Mutations in an antibody Fv directed at a Corynebacterium aminotransferase

Target (residues cited without a prefix): MRRSSSTALADAVLSGEPPTFDPYGGRPRTGYEPPRFCQLCGRKMAVQVTPHGWVAHCAKHGELDSAWLRH

Starting Fv (heavy chain H:, light chain L:, each numbered sequentially): VH: QVQLVETGGGLVQPGGSLRLSCEASEINFSDYLMTWVRQAPGKGLEWVSLISPDGQSNLSDSLKGRFTVSRDNSKNTMNLEMNSLRAGDTAVYYCARVNESLDLGLDVWGQGTTVTVSS VL: AIQLTQSPSSLSASVGDRVTITCQATHDIDDDLNWYQQKPGKAPKLLIYDTSKLHTGVPSRFSGSGFGTTFTFTISSLQPEDIATYFCHQSHELPHIFGPGTKVEIK

Here is the predicted structure of the unmutated complex.
Amino acid sequence: MRRSSSTALADAVLSGEPPTFDPYGGRPRTGYEPPRFCQLCGRKMAVQVTPHGWVAHCAKHGELDSAWLRH
Amino acid sequence: QVQLVETGGGLVQPGGSLRLSCEASEINFSDYLMTWVRQAPGKGLEWVSLISPDGQSNLSDSLKGRFTVSRDNSKNTMNLEMNSLRAGDTAVYYCARVNESLDLGLDVWGQGTTVTVSS
Amino acid sequence: AIQLTQSPSSLSASVGDRVTITCQATHDIDDDLNWYQQKPGKAPKLLIYDTSKLHTGVPSRFSGSGFGTTFTFTISSLQPEDIATYFCHQSHELPHIFGPGTKVEIK
């Protein structure tokens, strides 16, 4: 499986633009859960658990690291 | 084997409302993203909406506020609620299954249901 | 939002001819381009996904290529049953829009 080197997903999330597709599928956001869907294209996210959270990967739009979303 | 059937089309006056239904048979409906696509007479295919297995939707910008898509996985149905209809909404409306293993290609289509908006 | 164009808008060819249709995207969509055939009075049918992969049961005379913004659909030897309108479709990002279509007829 080829992983994307795109930064498009991270750029969209970190810029604070409203998602074009609900990444949580209508589930309440708690701020610490990985997205289930790519907010740019609707593809299912591939999620890896890490010691401090998770990394989620869209095959087309790159990865999102939970560490980037913390306050 | 795998079939999608749209119902609910008909003749409606401008400003009116219709509810279209798409019923799936012999497929695992709850596993799939689903899509509505419409085609005005003599025109091309226009993407209308996408809806996730969990019921979250994305609609064409021009249709937001007038159309709503929903699904009921227990009944293997997807619905398109259309309000404030205009002449430009006259089209054949198809439902289609989105297949992630086929690059989100639309691998199963219904036969379509016709909506005519006419005064 | 991504826009798609197709050329030509229509064409006429003889049985056995090679037919080529081009789809252009306004933004890079990698290889996320799909092709559909629609015969008169019928629903569309998926032919090609992911630029070049044939869907199950699609004859080998159909092919696709491209990457990024320019994509080509080819029928190597046109058959009478290939009379249809052909649409490209991008699935790279939402909204997953279609091209305007190319009508293929027999001379």
């Amino acid at each position: 499986m080829r992983r994307s080197s795109s930064t498009a997903l991270a750029d969209a999330v970190l810029s604070g633009e409203p998602p074009t597709f609900d990444p949580y599928g209508g589930r309440p956001r708690t701020g610490y859960e990985p997205p289930r869907f790519c907010q740019l294209c609707g593809r299912k996210m591939a999620v890896q658990v890490t010691p401090h959270g998770w990394v989620a990967h869209c095959a087309k739009h790159g990865e999102l690291d939970s560490a980037w979303l913390r306050h | 084997q795998v079939q999608l059937v749209e119902t609910g089309g008909g003749l409606v006056q401008p400003g009116g409302s219709l509810r279209l239904s798409c019923e799936a048979s012999e497929i695992n409906f709850s596993d799939y993203l689903m899509t509505w696509v419409r085609q005005a007479p003599g025109k091309g295919l226009e993407w209308v909406s996408l809806i996730s297995p969990d019921g979250q939707s994305n609609l064409s910008d021009s249709l937001k506020g007038r159309f709503t898509v929903s699904r009921d996985n227990s009944k293997n149905t997807m619905n398109l609620e259309m309000n404030s209809l205009r002449a430009g909404d006259t089209a054949v409306y198809y439902c289609a299954r989105v297949n992630e293993s086929l690059d989100l290609g639309l691998d199963v289509w219904g036969q379509g249901t016709t909506v005519t908006v006419s005064s | 939002a991504i826009q798609l164009t197709q050329s030509p808008s229509s064409l006429s060819a003889s049985v056995g001819d090679r037919v080529t249709i081009t789809c252009q995207a306004t933004h890079d969509i990698d290889d996320d381009l799909n092709w559909y055939q629609q015969k008169p009075g019928k629903a569309p049918k998926l032919l090609i996904y992911d630029t070049s992969k044939l869907h199950t049961g699609v004859p080998s005379r159909f092919s696709g290529s491209g990457f990024g913004t320019t994509f080509t659909f080819t029928i190597s030897s046109l058959q009478p049953e290939d009379i249809a309108t052909y649409f490209c479709h991008q699935s790279h990002e939402l909204p997953h829009i279609f091209g305007p279509g190319t009508k293929v007829e027999i001379k």

All structures and binding changes were computed from predicted interfaces, not measured.

1. The first step combined H:p.Leu50Ala, H:p.Asp54Thr, H:p.Glu100Asp and L:p.Leu94Asn. Both leucines had packed against Phe21, H:Asp54 had paired with Arg36, and H:Glu100 had hydrogen-bonded to the Lys44 backbone. Carrying these mutations, the Fv was predicted to attach far less firmly, and the start remained the incumbent. No reliable pose emerged; lost hydrophobic cover on Phe21 may have contributed.

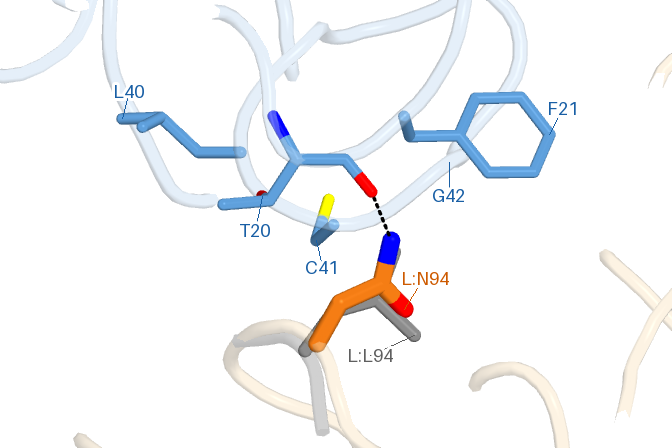
L:p.Leu94Asn beside Phe21, Leu40 and Cys41, with the old side chain gray, the new one orange and target residues blue. Only one of the repeated predictions is pictured each time, with dashes for its possible hydrogen bonds; some don't hold up in repeat predictions, and the text doesn't count them.

2. H:p.Ser52Thr, H:p.Asp54Asn, H:p.Gln56Asn and H:p.Asp103Lys were applied together. The aspartates had formed salt bridges with Arg36 and Arg43, respectively; H:Ser52 had touched Phe21 and Phe37, and H:Gln56 Asp22, Gly25 and Gly26. In brief, predicted binding was far worse. The variant could not be placed confidently, possibly because one acid was neutralized and another reversed in charge opposite arginines.

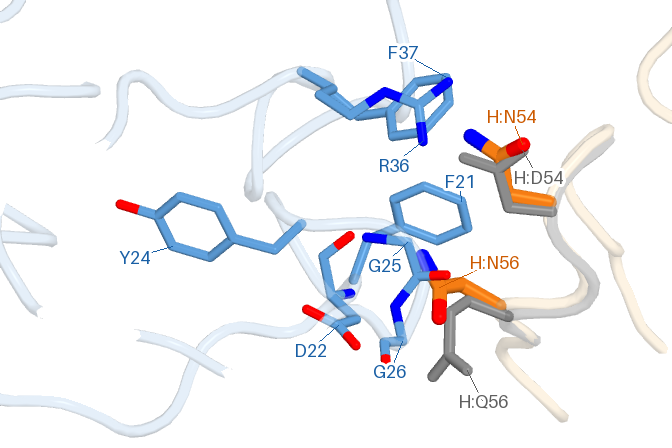
H:p.Gln56Asn and H:p.Asp54Asn near Gly25, Gly26 and Arg36, overlaid on the earlier pose.

3. This step introduced H:p.Ser101Thr, L:p.His92Thr and L:p.Glu93Phe. H:Ser101 had lacked stable contacts, the L:His92 backbone had bonded to His61, and L:Glu93 had grazed Leu40, Cys41 and His61. Relative to the incumbent, the variant was a much poorer predicted binder. Its pose was uncertain, and these sparse side-chain contacts did not explain the loss.

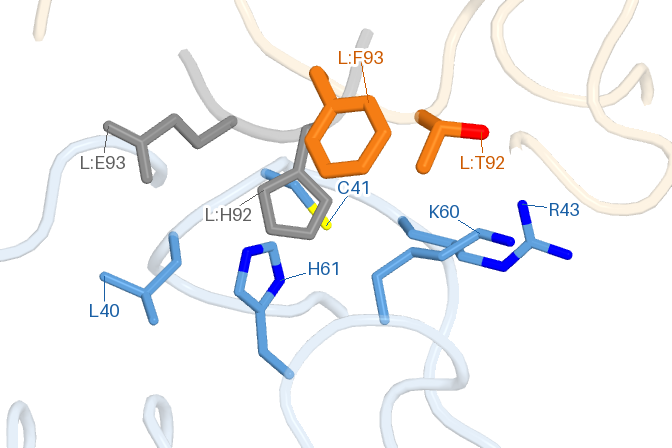
L:p.His92Thr and L:p.Glu93Phe near Leu40 and His61.

4. H:p.Gln56Asn and H:p.Asn58Arg accompanied L:p.Glu93Phe and L:p.His96Glu. H:Gln56 had lain against Gly25 and Gly26, while H:Asn58 and L:His96 had hydrogen-bonded to the backbones of Thr20 and Cys41, respectively. Predicted binding deteriorated sharply, with no dependable pose. Glutamate, which normally cannot donate a hydrogen bond, may have been unable to replace histidine at Cys41.

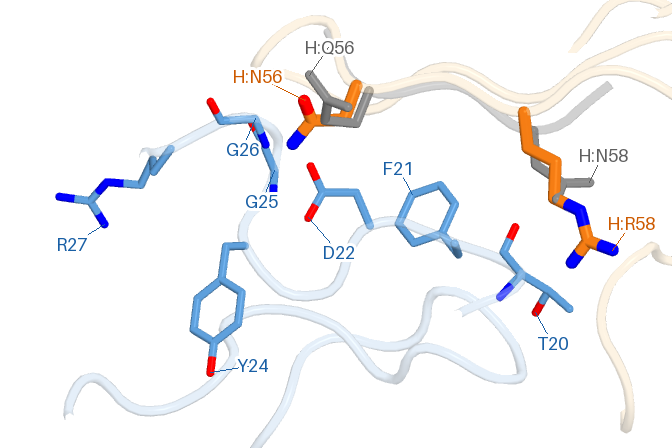
H:p.Gln56Asn and H:p.Asn58Arg near Thr20, Asp22 and Gly25, overlaid on the earlier pose.

5. H:p.Asp103Tyr, L:p.Ser91Leu and L:p.His96Ile replaced residues that had engaged Arg43 by salt bridge, Arg43 through the binder backbone, and the Cys41 backbone, respectively. With these mutations, the Fv was expected to attach far less firmly. No pose was convincing; greasier side chains probably served this charged, polar patch badly.

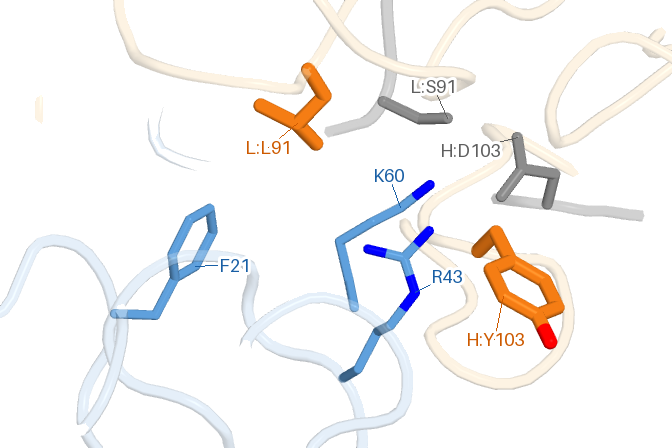
H:p.Asp103Tyr and L:p.Ser91Leu near Arg43 and Lys60.

6. H:p.Leu50Phe was combined with L:p.Ser91Ala, L:p.Glu93Leu and L:p.Leu94Phe in CDR-L3. H:Leu50 had touched Phe21, the L:Ser91 backbone had bonded to Arg43, L:Glu93 had only brushed Leu40 and nearby residues, and L:Leu94 had covered Phe21, Leu40 and Cys41. In a word, the prediction was better, and the variant became the incumbent.

L:Leu93 now packed against Leu40. L:Phe94 lay against Thr20, Phe21 and Cys41, keeping the backbone bond to Leu40 and adding one to Thr20. H:Phe50 and L:Ala91 preserved their predecessors' contacts. Elsewhere, H:Asp103 reached Lys60, H:Gln56 bonded to Arg36, and H:Asn58 switched from Thr20 to Asp22. Fuller burial of the hydrophobic patch was a plausible cause, although no mutation was isolated.

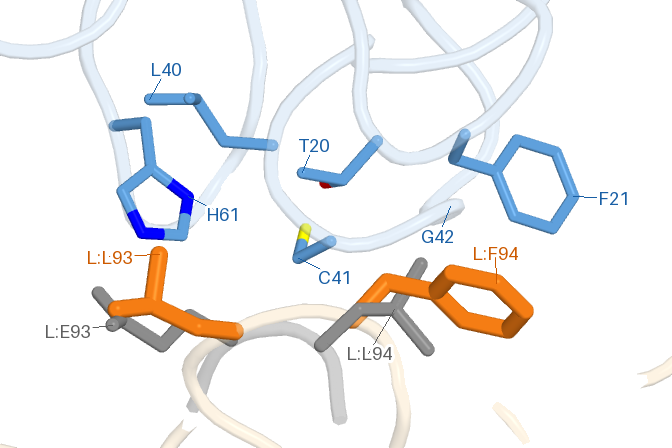
L:p.Leu94Phe and L:p.Glu93Leu beside Thr20, Phe21, Leu40 and Cys41.

7. H:p.Gln56Tyr, L:p.Asp31Gln, L:p.His92Glu and L:p.Leu93Tyr followed. H:Gln56 had bonded to Arg36, L:Asp31 had paired with Lys60, L:His92 had packed and bonded with His61, and L:Leu93 had touched Leu40. Against the incumbent, this was a far poorer modelled binder. Its placement was unresolved, perhaps reflecting weaker engagement of Lys60 and His61.

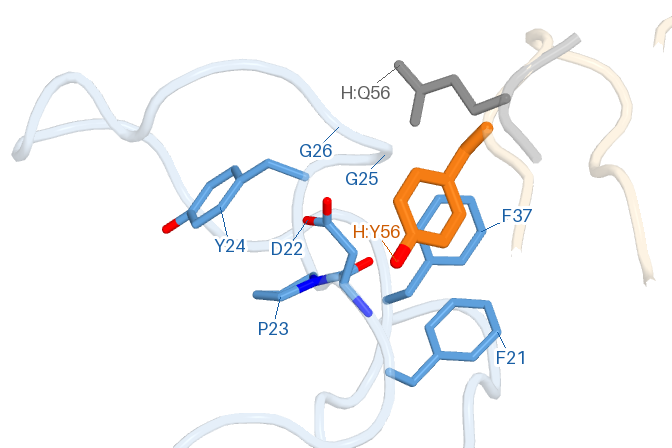
H:p.Gln56Tyr near Asp22, Gly25 and Gly26, overlaid on the earlier pose.

8. The step comprised H:p.Leu104Phe, L:p.His92Lys, L:p.Leu93Ala and L:p.Phe94Leu, whose original residues had rested against Arg43, His61, Leu40 and Phe21, respectively. Computed binding fell steeply, and no trustworthy pose remained. The smaller side chains may have undone hydrophobic packing, while lysine brought positive charge near Arg43 and Lys60.

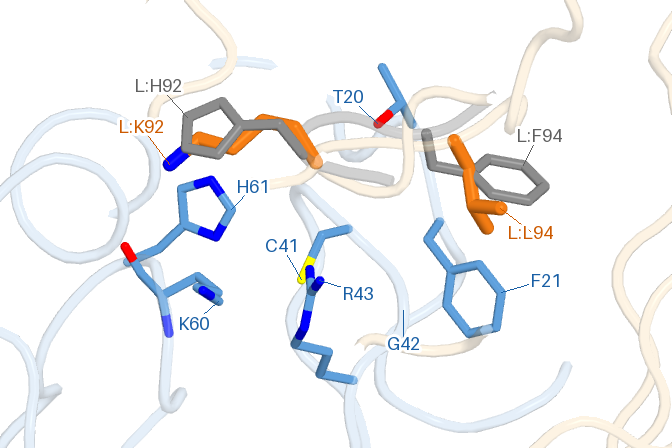
L:p.Phe94Leu and L:p.His92Lys near Phe21, Lys60 and His61, overlaid on the earlier pose.

9. The reversion H:p.Phe50Leu was tested with H:p.Glu100Gly and L:p.Phe94Lys. Both phenylalanines had contacted Phe21, and H:Glu100 had bonded to the Lys44 backbone. So mutated, the Fv was predicted to hold far less firmly. It had no settled pose; a charge in the hydrophobic patch and removal of the glutamate side chain were plausible liabilities.

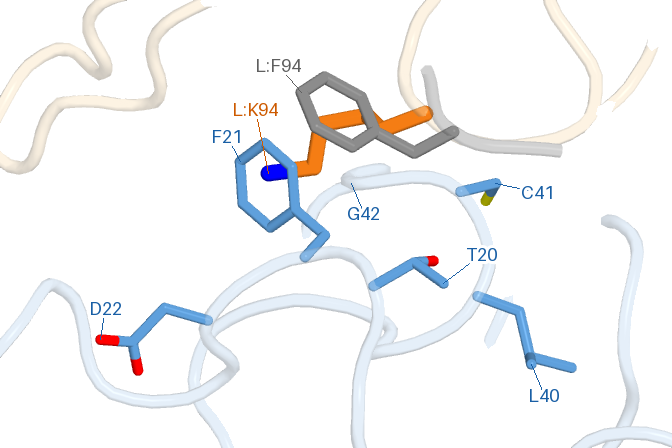
L:p.Phe94Lys near Phe21, Leu40 and Cys41, overlaid on the earlier pose.

10. H:p.Gln56Asp and H:p.Gly105Ala were joined by L:p.Leu93Gly and L:p.Phe94Trp. H:Gln56 had met Gly25 and Arg36, H:Gly105 had made no lasting contact, and the light-chain pair had covered Leu40, Phe21 and Cys41. The computed verdict was much worse, without a credible pose. Glycine presumably gave up the Leu40 packing, and tryptophan may have been too large.

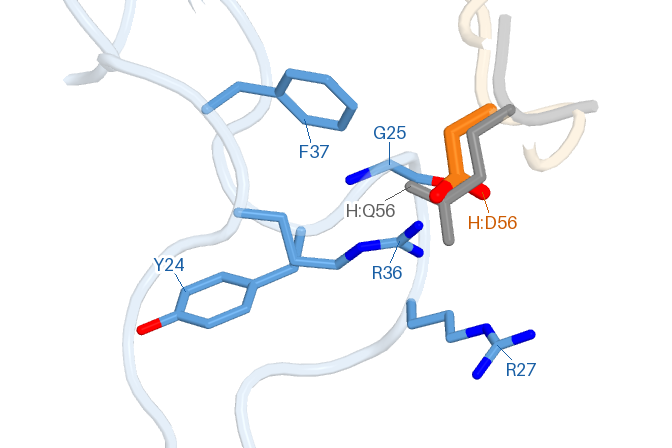
H:p.Gln56Asp near Gly25, Arg27 and Arg36, overlaid on the earlier pose.

11. H:p.Phe50Thr, H:p.Gln56Tyr, L:p.Asp32Ile and L:p.Asp50Glu were made together. H:Phe50 had packed against Phe21 and H:Gln56 had bonded to Arg36; both aspartates had paired with Lys60, and L:Asp32 also with Arg43. Relative to the incumbent, the variant was a poorer predicted binder and was not kept.

H:Thr50 lost steady contact, although H:Leu33 now reached Phe21. H:Tyr56 lay along Asp22, Gly25 and Gly26 without the Arg36 bond. L:Glu50 kept its salt bridge, whereas L:Ile32 merely touched Lys60, and L:Ala91 lost its bond to Arg43. The weakened network around these basic residues probably contributed.

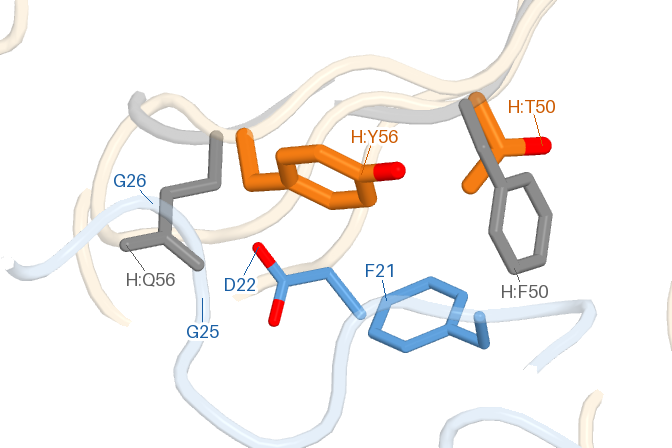
H:p.Gln56Tyr and H:p.Phe50Thr near Phe21, Gly25 and Gly26, with the old binder overlaid on the new pose.

12. H:p.Asn58Ile came with L:p.His92Ile, L:p.Leu93Met and L:p.His96Trp. H:Asn58, L:His92 and L:His96 had hydrogen-bonded to Asp22, His61 and Cys41, respectively, and L:Leu93 had touched Leu40. Modelled binding deteriorated greatly, leaving the pose undetermined. Isoleucine side chains cannot hydrogen-bond, and tryptophan may have crowded the Cys41 backbone.

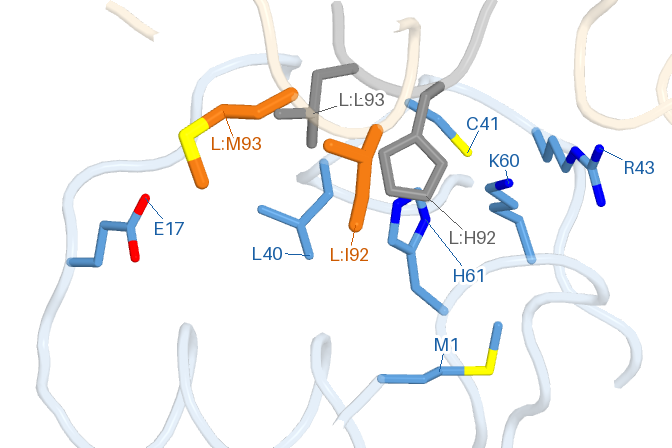
L:p.His92Ile and L:p.Leu93Met near Leu40, Lys60 and His61.

13. The mutations were H:p.Asn58Pro, H:p.Glu100Gln and H:p.Leu104Val. H:Asn58 and H:Glu100 had bonded to the Asp22 and Lys44 backbones, and H:Leu104 had packed against Arg43. Carrying them, the Fv was expected to attach less firmly, so the incumbent stood.

H:Pro58 touched Phe21, H:Gln100 touched Arg43 and Lys44, and H:Val104 stayed against Arg43. Both backbone bonds disappeared, as did the H:Gln56 bond to Arg36 and the H:Asp103 bridge to Lys60. Packing alone apparently did not replace these polar links.

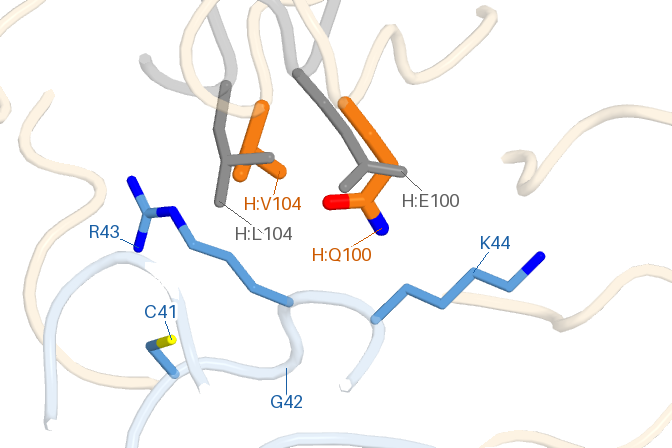
H:p.Glu100Gln and H:p.Leu104Val beside Arg43 and Lys44.

14. H:p.Leu33His, H:p.Phe50Leu and L:p.Asp50Ser were combined. H:Leu33, in CDR-H1, had made no consistent contact, H:Phe50 had touched Phe21, and L:Asp50 had paired with Lys60. In a word, predicted binding was better, and this variant became the incumbent.

H:His33 packed against Phe21 and Phe37 and hydrogen-bonded to the Gly42 backbone. H:Leu50 still touched Phe21, while L:Ser50 had no stable partner. H:Asp31 gained a backbone bond to Lys44, although H:Gln56 and H:Asn58 lost their hydrogen bonds. Histidine, offering a flat ring and a polar nitrogen, was the likeliest contributor but was not tested alone. Other aspartates still paired with Lys60, which may have made L:Asp50 dispensable.

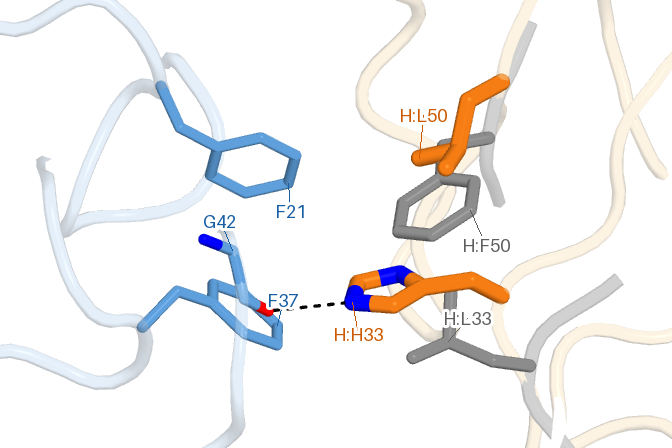
H:p.Leu33His and H:p.Phe50Leu beside Phe21, Phe37 and Gly42.

15. This step applied H:p.Gln56Asp, H:p.Glu100Ser, L:p.His92Thr and L:p.Phe94Trp. The original residues had contacted Gly25 and Gly26, Arg43 and Lys44, His61, and Phe21 and Cys41, respectively. Compared with the incumbent, the result was a far poorer computed binder. No firm pose was obtained; serine and threonine may have been too short to reach their partners.

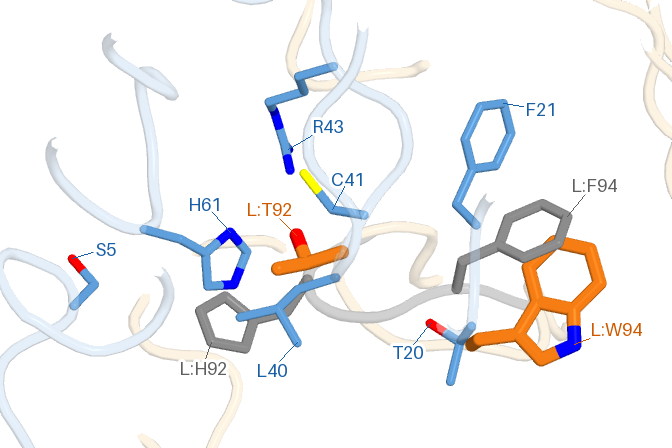
L:p.His92Thr and L:p.Phe94Trp near Phe21, Cys41 and His61, overlaid on the earlier pose.

16. H:p.Glu100Tyr and H:p.Leu104Glu accompanied L:p.Asp31Trp and L:p.His96Leu. The heavy-chain residues had flanked Arg43, L:Asp31 had paired with Lys60, and L:His96 had bonded to Cys41. Predicted binding declined severely, with no reliable placement. The new acid apparently could not offset the two removed and the loss of histidine.

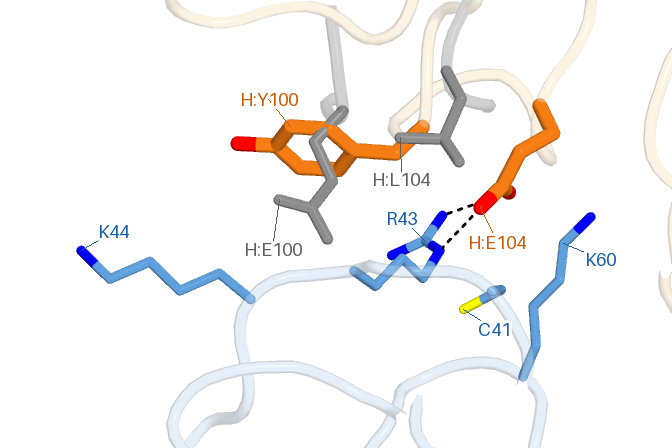
H:p.Glu100Tyr and H:p.Leu104Glu near Arg43 and Lys44.

17. H:p.His33Tyr, H:p.Glu100Asp and L:p.Phe94Leu were introduced. H:His33 had engaged Phe21, Phe37 and Gly42, H:Glu100 Arg43 and Lys44, and L:Phe94 the Phe21 patch. With these mutations, modelled attachment was far less firm and the pose doubtful. Ring character and charge were retained at the heavy-chain sites, suggesting that size and reach might also matter.

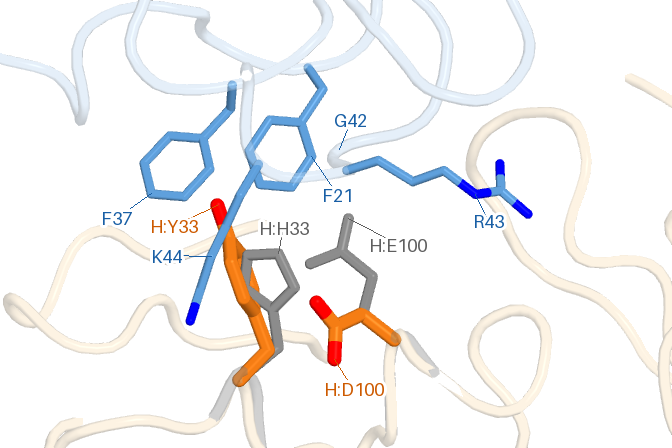
H:p.His33Tyr and H:p.Glu100Asp near Phe37, Gly42 and Lys44, overlaid on the earlier pose.

18. H:p.His33Ile, H:p.Gln56Asp, H:p.Glu100Leu and L:p.His92Arg altered residues that had contacted Gly42, Gly25, Lys44 and His61, respectively. In short, the prediction was far worse. No pose could be assigned with confidence; lost hydrogen-bonding groups and an arginine near Lys60 were possible causes.

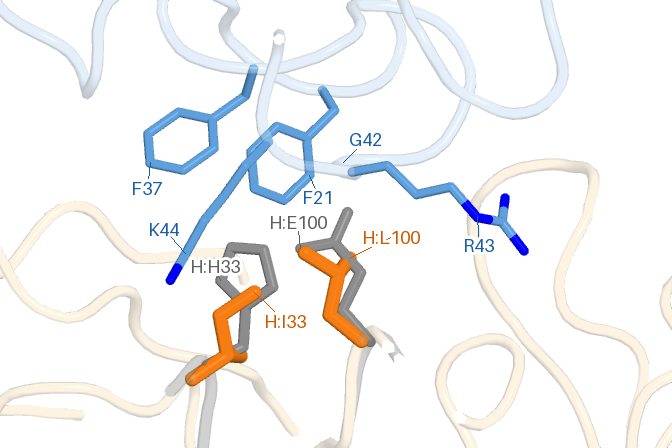
H:p.Glu100Leu and H:p.His33Ile near Phe21, Gly42 and Lys44, overlaid on the earlier pose.

The best design overall came from step 14. It carried H:p.Leu33His, L:p.Asp50Ser, L:p.Ser91Ala, L:p.Glu93Leu and L:p.Leu94Phe, with H:Leu50 restored, and was predicted to bind better than the start through an interface modelled with moderate confidence.

Final Fv: VH: QVQLVETGGGLVQPGGSLRLSCEASEINFSDYHMTWVRQAPGKGLEWVSLISPDGQSNLSDSLKGRFTVSRDNSKNTMNLEMNSLRAGDTAVYYCARVNESLDLGLDVWGQGTTVTVSS VL: AIQLTQSPSSLSASVGDRVTITCQATHDIDDDLNWYQQKPGKAPKLLIYSTSKLHTGVPSRFSGSGFGTTFTFTISSLQPEDIATYFCHQAHLFPHIFGPGTKVEIK

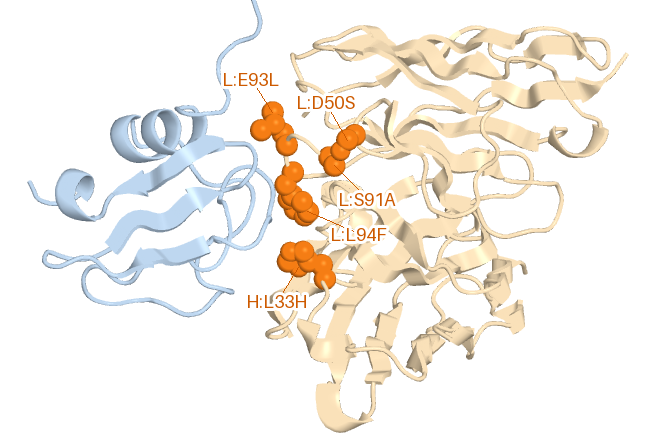
The whole final complex, with the target pale blue, the binder pale orange and side chains differing from the start as orange spheres.

Because mutations always came in groups, preferences at individual positions remained inferences. The predictions favored hydrophobic cover over Phe21, Leu40 and Cys41, supplied by H:Leu50, L:Leu93 and L:Phe94, with H:His33 spanning Phe21 and Phe37 while bonding to Gly42. They favored acids facing the basic residues: H:Asp54 at Arg36, H:Asp103 and L:Asp32 at Arg43 and Lys60, L:Asp31 at Lys60, and H:Glu100 at Lys44. Histidines at L:92 and L:96 suited His61 and the Cys41 backbone, while a small residue sufficed at L:91, which bonded through its backbone. The predictions disfavored combinations that removed these acids or histidines, added positive charge near Arg43 and Lys60, or put polar residues or tryptophan at L:94.